# PqqD family protein from Knoellia: antibody Fv swaps, one variant at a time

The target is a PqqD family protein from Knoellia.

Target sequence: MKVQRRQDQVVDWLSRDGETIVLARRSIVRLSDVGAAVFALTERPVDIEDLARGLEAEFGPPGSGSALAATTDAVTELVRHGVVRRSE

Starting Fv, VH and VL: VH: EVQLVESGGGLVQPGGSLRLSCAASGFTISGDYMHWVRQAPGKGLEWVASIIPIFDRTYYADSVKGRFTISADTSKNTAYLQMNSLRAEDTAVYYCARPDPEIGFDAFHYWGQGTLVTVSS VL: DIQMTQSPSSLSASVGDRVTITCRASQSIDDYLAWYQQKPGKAPKLLIYSASSLQSGVPSRFSGSRSGTDFTLTISSLQPEDFATYYCQQYSDNDVYTFGQGTKVEIK

Predicted complex (target, then binder):
Amino acid sequence: MKVQRRQDQVVDWLSRDGETIVLARRSIVRLSDVGAAVFALTERPVDIEDLARGLEAEFGPPGSGSALAATTDAVTELVRHGVVRRSE
Amino acid sequence: EVQLVESGGGLVQPGGSLRLSCAASGFTISGDYMHWVRQAPGKGLEWVASIIPIFDRTYYADSVKGRFTISADTSKNTAYLQMNSLRAEDTAVYYCARPDPEIGFDAFHYWGQGTLVTVSS
Amino acid sequence: DIQMTQSPSSLSASVGDRVTITCRASQSIDDYLAWYQQKPGKAPKLLIYSASSLQSGVPSRFSGSRSGTDFTLTISSLQPEDFATYYCQQYSDNDVYTFGQGTKVEIK
């Protein structure tokens, strides 16, 4: 499974003071630190396992559960807001 | 409680200018759409302009492009509509409106009471 | 631009009647359609968003539906306080918003 930024929905974004705000066609979304990293890493399609390794490298392992499970939860939230999509 | 209060309407001659204000309370205007919608006497609703203050992005109806300017002052939590080169057909009640960001889409959930602009010689 | 054609332009009905107002988009707008109620001298009030979602605080006698580019507002049992003008509005594009012409509902 791959994850990619919704280029057809993302109109603009800005990052300042550790905050990333995305303008999508239907919403303005304030991203968490993890969400911002997902957004940054998914300009091109990325396997979810590779995304999870990248997030774990940046933030360390999650407090509970697996890095893949935490990554999947973060992706699910961004899919709900129309910021990224799943493929394959 | 979300409230929007328009002010600055009045009587003005053709070719004149007015600045409308939309003072917001109960939310911060910087991170969301703000809209102006007008209604000529006895007529329907017409969208005029929109702004997204944090991105400084503005949008205008063709009927007002080049004459009207929407802006925001986030320190005062207020949006503005600068109207120049006014014409008789700009006579209307002007409303400001905005979405509810908790619902996550762009329907106009909140409206002010409106302010009347009359353009007449 | 997307045009919204609303019908009828006016109607008269009795308390308790089922009332149907239609709005047709000139092109696909998915479910990005809202319905507003406006009483004389008052600002519009949102009734329905996303074609069929009822706004909080709006009575359940109001409902919305979509078939392709045709959208319908239904009042299942008209009440005296429903005397108003109703507008549909598309928000499919983020840079242009279009209202229908309005439907005036008069209670006999």

Every structure and every effect below is computed, and nothing here has been measured at the bench. Residues are numbered sequentially along each chain.

## VH F55M with VH F105Y

Phe55 sits in CDR-H2 of VH and packs against target Asp12, Trp13, Leu14, Ile21 and Leu23. Phe105, in CDR-H3, only grazes target Arg26. The first swap trades an aromatic ring for a flexible thioether chain; the second adds a hydroxyl to a ring.

This variant is predicted to impair binding severely, so the starting Fv remains the parent. The model gives no trustworthy pose, which leaves no new contacts to read. Losing the ring at 55 may matter, since it covers so much of the target's nonpolar surface, but the pair can't be separated.

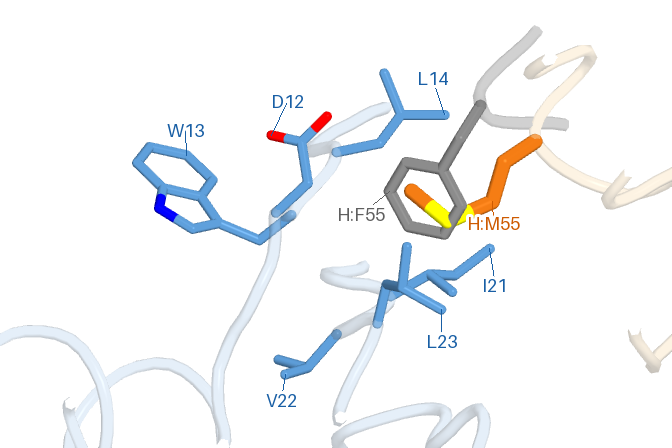
Close-up of VH F55M, with the old side chain gray, the new one orange, and target residues Asp12, Trp13, Leu14, Ile21, Val22 and Leu23 blue. Only one of the repeated predictions is pictured each time, with dashes for its possible hydrogen bonds; the discussion ignores those that don't recur across predictions.

## VH I54D with VH R57F

Both swaps are in CDR-H2. VH Ile54 lightly touches target Leu14, Arg16, Ile21 and Arg30, while VH Arg57 forms a salt bridge with target Asp12. The variant puts an acid at 54 and replaces the positive charge at 57 with a nonpolar ring.

Predicted binding is reduced, and the parent stays the same. Again there is no reliable pose for the variant. A plausible cause is that Phe57 can't pair with the charge on target Asp12, though Asp54 may contribute too.

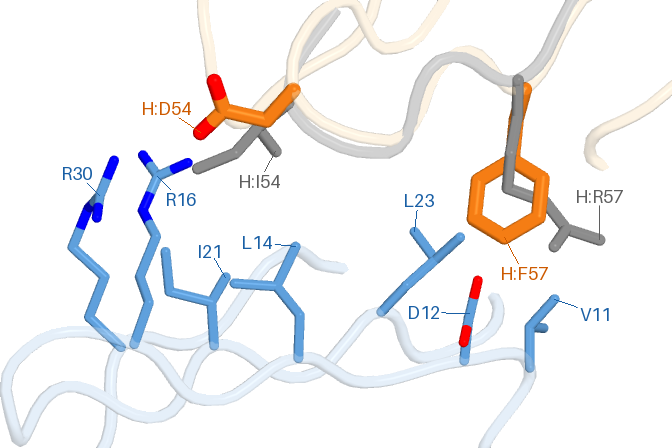
Close-up of VH I54D and R57F, laid onto the earlier design's pose, with target residues Val11, Asp12, Leu14, Arg16, Ile21, Leu23 and Arg30.

## VH D106W

VH Asp106 is in CDR-H3 and has no lasting contact with the target in the parent. Tryptophan replaces its small negative side chain with a large, mostly nonpolar one.

Predicted affinity decreases, so Asp106 is kept. The variant's pose is too uncertain to interpret, and the parent's contacts don't explain the loss. Trp106 may simply be too bulky for this spot.

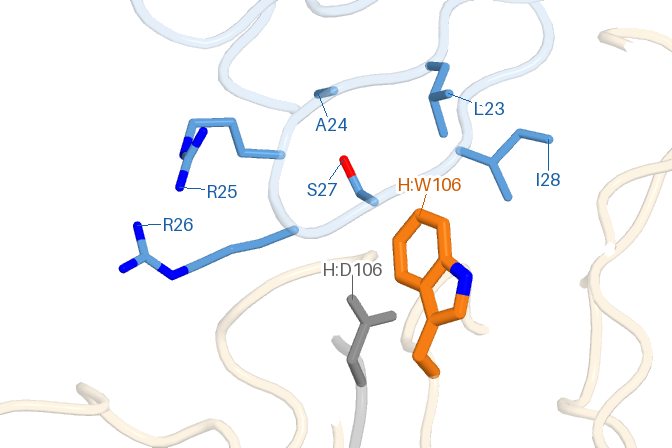
Close-up of VH D106W, with target residues Leu23, Ala24, Arg25, Arg26, Ser27 and Ile28.

## VH I103E with VL Y97E

VH Ile103 (CDR-H3) and VL Tyr97 (CDR-L3) both lack steady target contacts in the parent. Each swap introduces a negative charge.

The variant is predicted to improve binding, and both glutamates carry forward into the new parent. VL Glu97 now forms a salt bridge with target Arg26, whereas VH Glu103 still makes no steady contact. Around the same arginine, VH Tyr33 and VH Asp106 gain packing, and Asp106 adds a salt bridge. In exchange, VL Tyr32 loses its packing there, and VL Tyr91 and Ser92 lose their backbone hydrogen bonds. Opposite charge at VL 97 is a likely contributor, but the two swaps aren't tested apart.

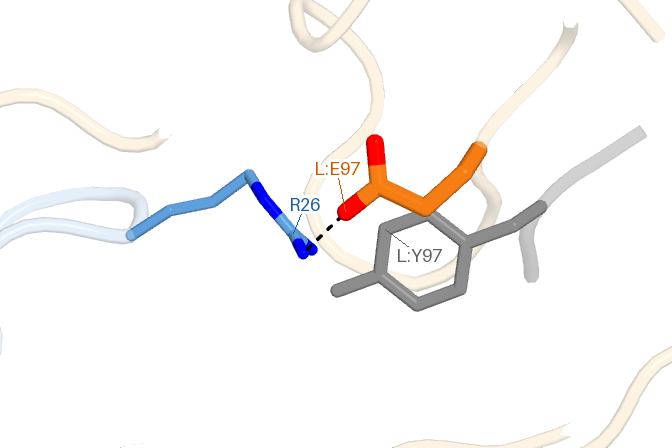
Close-up of VL Y97E, with target residue Arg26.

## VH Y33A with VL Y32D

VH Tyr33, in CDR-H1, packs against target Arg26. VL Tyr32, in CDR-L1, packs against target Arg25. One swap cuts a ring back to a methyl group, and the other exchanges a ring for an acid.

Predicted binding is improved once more, and the parent now carries both swaps. VH Ala33 keeps only a light touch on Arg26, and VL Asp32 makes a salt bridge with Arg25. Elsewhere, VH Asp32 pairs with target Arg30, VH Ile52 packs against Arg26, and VH Phe55 reaches Ile28. VH Arg57 no longer packs against Asp12, and VL Asn94 loses a backbone hydrogen bond to Arg26. The smaller residue at VH 33 may let neighboring side chains settle closer, but this pair alone can't show which swap helps.

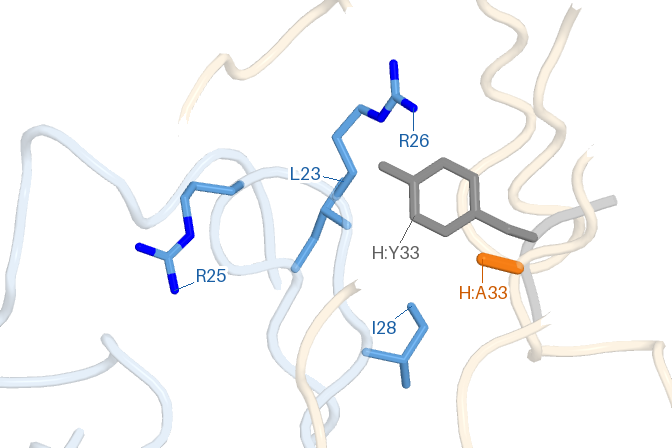
Close-up of VH Y33A, with target residues Leu23, Arg25, Arg26 and Ile28.

## VH I52P

VH Ile52 is in CDR-H2, where it packs against target Leu23, Arg26 and Ile28. Proline is also nonpolar, but its side chain is smaller and closes back onto the backbone.

This single swap is predicted to impair binding by a wide margin; the parent keeps Ile52. No dependable pose emerges. The probable reason is a combination of lost nonpolar bulk and a stiffer loop.

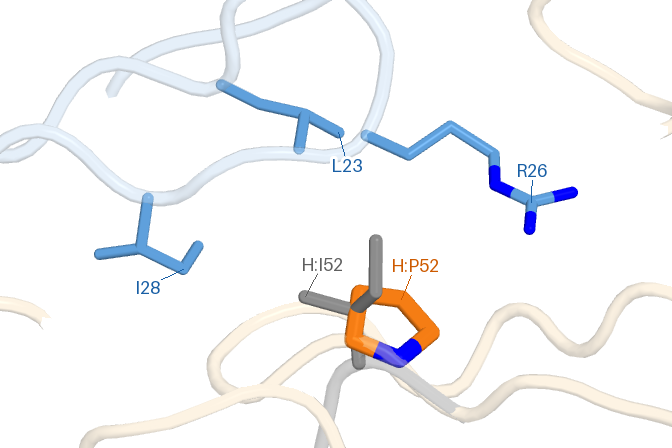
Close-up of VH I52P, laid onto the earlier design's pose, with target residues Leu23, Arg26 and Ile28.

## VH R57I

VH Arg57 now has two roles: a salt bridge with target Asp12 and packing against target Leu23. Isoleucine can offer nonpolar contact but no charge.

Predicted affinity drops sharply, and Arg57 stays in the parent. Ile57 makes only slight contact with target Val11 and Leu23. VH Ile54 gains packing on Arg16 and Ile28, and VL Asn94 regains its backbone hydrogen bond to Arg26, yet these don't compensate. With this swap made alone, the missing salt bridge to Asp12 is the likeliest explanation.

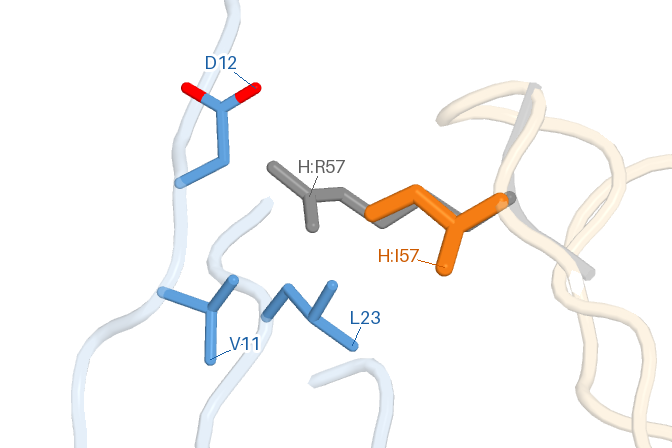
Close-up of VH R57I, with target residues Val11, Asp12 and Leu23.

## VH E103Y with VH F105Q

In the current parent, VH Glu103 forms a salt bridge with target Arg80, and its backbone hydrogen-bonds to His81. VH Phe105 lightly touches target Ser27, Arg80 and His81. Both swaps fall in CDR-H3.

Predicted binding is essentially unchanged, and the parent is retained without them. Tyr103 just brushes Arg80 and His81, while the backbone of Gln105 hydrogen-bonds to Ser27. The side chain of VH Asp106 also gains hydrogen bonds to the backbone of Arg26 and Ser27. These gains may offset the lost salt bridge.

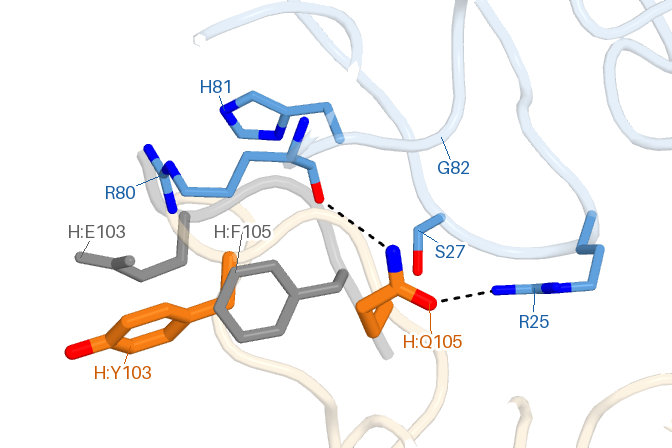
Close-up of VH E103Y and F105Q, with target residues Arg25, Ser27, Arg80, His81 and Gly82.

## VH A33E with VL S92Y

VH Ala33 (CDR-H1) has a light contact with target Arg26, and VL Ser92 (CDR-L3) has one with target Arg25. The variant places a longer, acidic side chain at the first position and an aromatic one at the second.

The pair is predicted to impair binding, so neither swap is adopted. Glu33 loosely touches Arg26, Ser27 and Ile28 but forms no salt bridge, and Tyr92 does no more at Arg25 than serine did. VH Ile54 gains packing on Arg16, and the Asp106 side chain gains a hydrogen bond to the backbone of Ser27. The contacts don't account for the loss.

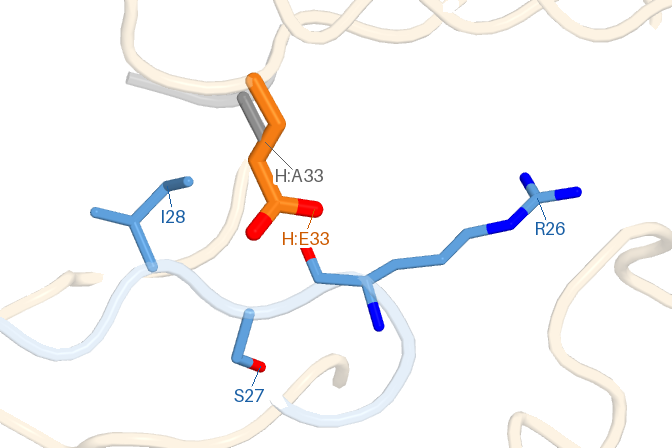
Close-up of VH A33E, with target residues Arg26, Ser27 and Ile28.

## VH E102P with VL D95R

VH Glu102, in CDR-H3, has no steady target contact. VL Asp95, in CDR-L3, hydrogen-bonds to target Arg26 through its backbone. The swaps remove one acid and reverse the charge of another.

Predicted binding is reduced, and the parent is unchanged. Pro102 packs against target His81, Arg95 retains the backbone hydrogen bond, and VL Asn94 gains one to Arg26. However, backbone hydrogen bonds from VH Glu103 to His81 and from VH Asp106 to Ser27 disappear. Placing a positive side chain near Arg26 may also be unfavorable, though the two swaps can't be told apart.

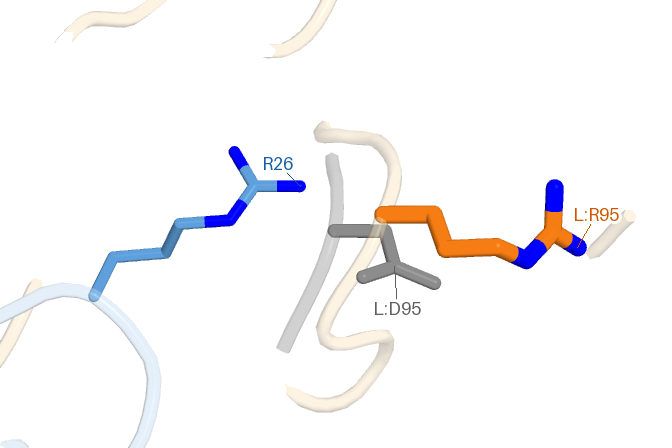
Close-up of VL D95R, with target residue Arg26.

## VH Y59R with VL D93F

VH Tyr59, in CDR-H2, packs against target Arg26. VL Asp93, in CDR-L3, lightly touches the same residue. The variant brings in a positive charge at 59 and a nonpolar ring at 93.

Here the predicted loss of affinity is large, and both original residues stay. Arg59 has no steady contact, and Phe93 merely touches Arg25. VH Gly31 gains a backbone hydrogen bond to Arg30, but VH Ile52 loses Arg26, and VH Phe55 loses Val22 and Ile28. Repulsion between Arg59 and Arg26 is a reasonable suspicion, not an isolated effect.

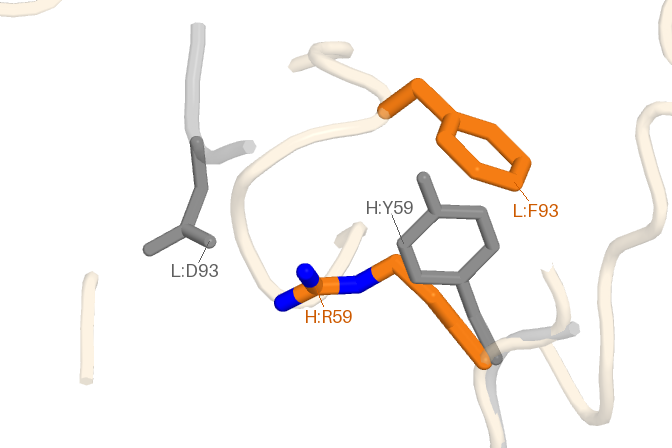
Close-up of VH Y59R and VL D93F, with the old binder laid onto the new pose and no target residue close enough to be drawn.

## VH D106H

VH Asp106 now packs against target Arg26, and its backbone hydrogen-bonds to target Ser27. Histidine replaces the acid with a larger aromatic ring.

The swap is predicted to impair binding, leaving Asp106 in the parent. His106 packs against Ser27 but not Arg26. VH Gly31 gains a backbone hydrogen bond to Arg30, while VH Phe55 loses Ile28, VH Glu103 loses His81, and VL Asp32 loses its salt bridge with Arg25. Losing a negative charge beside the target's arginines is one likely factor.

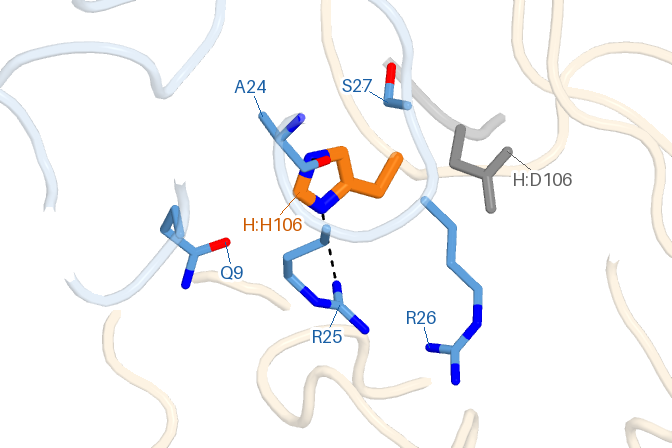
Close-up of VH D106H, with target residues Gln9, Ala24, Arg25, Arg26 and Ser27.

## VL D32Y

VL Asp32 forms a salt bridge with target Arg25. This swap restores the tyrosine found in the starting Fv, while VH Ala33 remains in place.

Predicted affinity increases, and VL Tyr32 joins the parent. It hydrogen-bonds to and packs against both target Gln9 and Arg25. The likely advantage is that tyrosine combines a polar group with a broad ring, reaching two residues where aspartate pairs with one.

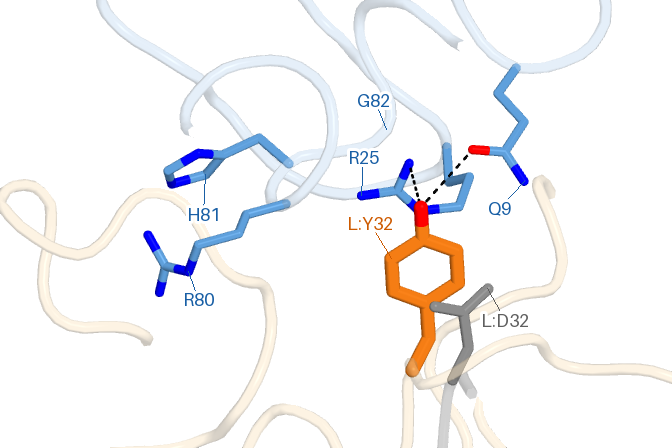
Close-up of VL D32Y, with target residues Gln9, Arg25, Arg80, His81 and Gly82.

## VH H35F with VH E103I

VH His35, in CDR-H1, slightly touches target Arg26. VH Glu103 hydrogen-bonds to target His81 through its backbone. The second swap brings back the starting residue at 103.

Predicted binding is much reduced, so His35 and Glu103 remain. Phe35 packs against Arg26, but Ile103 has no steady contact. VH Tyr59 also loses its packing on Arg26, and VL Asp30 loses a salt bridge with target Arg6. The gain at 35 evidently doesn't make up for these losses, and the share of each swap is unknown.

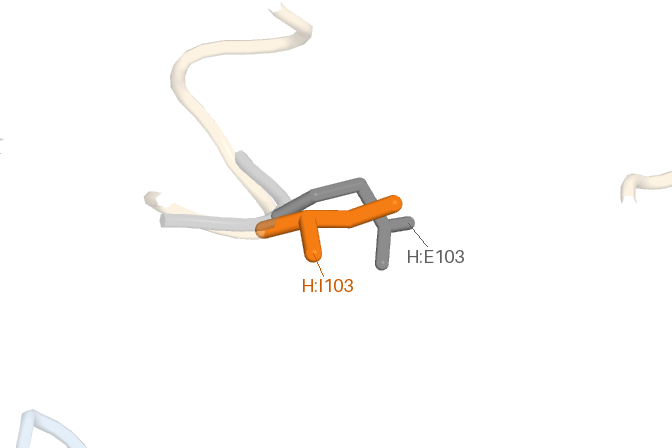
Close-up of VH E103I, with the old binder laid onto the new pose and no target residue close enough to be drawn.

## VH I54T with VL E97R

VH Ile54 packs against target Leu14. VL Glu97 packs against target Arg26 and forms a salt bridge with it. The variant makes 54 smaller and more polar, and reverses the charge at 97.

The pair is predicted to impair binding strongly, and the parent stands. Thr54 still packs against Leu14, but Arg97 has no steady contact. VL Asp30 and Asp93 gain salt bridges with Arg26 and Arg25, and VL Tyr32 packs against Arg26. Against that, VH Ser50 and Tyr59 lose Arg26, and VH Phe55 loses Val22. Like charges at VL 97 and Arg26 are a probable cause, though Thr54 isn't cleared.

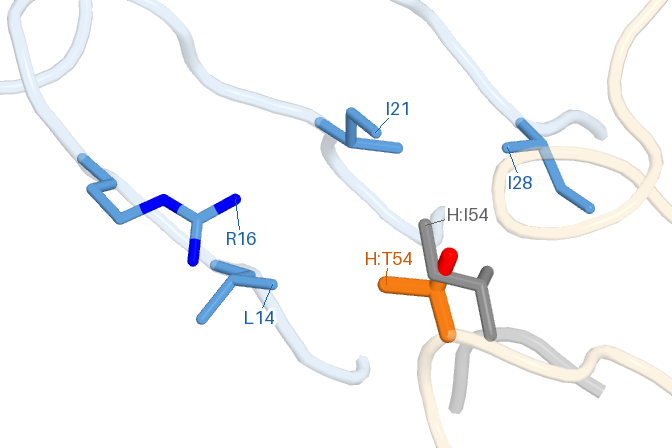
Close-up of VH I54T, with target residues Leu14, Arg16, Ile21 and Ile28.

## The overall best design

The best design is the parent after VL D32Y. It differs from the starting Fv by VH Y33A, VH I103E and VL Y97E, with VL Tyr32 back at its original identity. Its predicted binding is far better than the start's.

Final Fv, VH and VL: VH: EVQLVESGGGLVQPGGSLRLSCAASGFTISGDAMHWVRQAPGKGLEWVASIIPIFDRTYYADSVKGRFTISADTSKNTAYLQMNSLRAEDTAVYYCARPDPEEGFDAFHYWGQGTLVTVSS VL: DIQMTQSPSSLSASVGDRVTITCRASQSIDDYLAWYQQKPGKAPKLLIYSASSLQSGVPSRFSGSRSGTDFTLTISSLQPEDFATYYCQQYSDNDVETFGQGTKVEIK

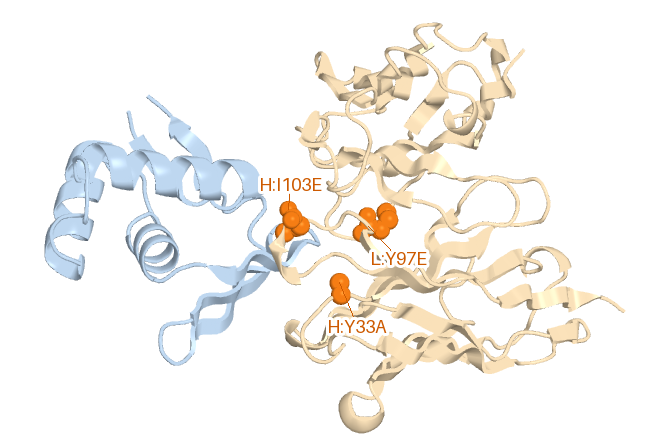
The whole final complex, with the target pale blue, the binder pale orange, and side chains that differ from the start shown as orange spheres.

## What this target wants from a binder

The predictions favor a nonpolar CDR-H2 center against the target's strands. VH Phe55 spans Asp12 through Leu23, and VH Ile52 packs against Ile28; proline at 52 is strongly disfavored on its own. VH Ile54 covers Leu14, but its replacements were tested only in pairs. Beside them, VH 57 needs a positive charge for target Asp12, as the isoleucine swap shows most clearly.

Around target Arg25 and Arg26, the predictions favor acids and aromatic rings. VL Glu97 pairs with Arg26, VH Tyr59 packs against it, and VL Tyr32 engages Gln9 and Arg25. VH Asp106 is preferred over both tryptophan and histidine. Arginine is best avoided at VL 97 and VH 59, and perhaps at VL 95, though each was tried alongside another swap.

More negative charge isn't always better: tyrosine beats aspartate at VL 32, and glutamate at VH 33 appears in a weaker pair, so alanine is the safer choice there. VH 103 and 105 look more tolerant, since changing them together to tyrosine and glutamine leaves predicted binding about level.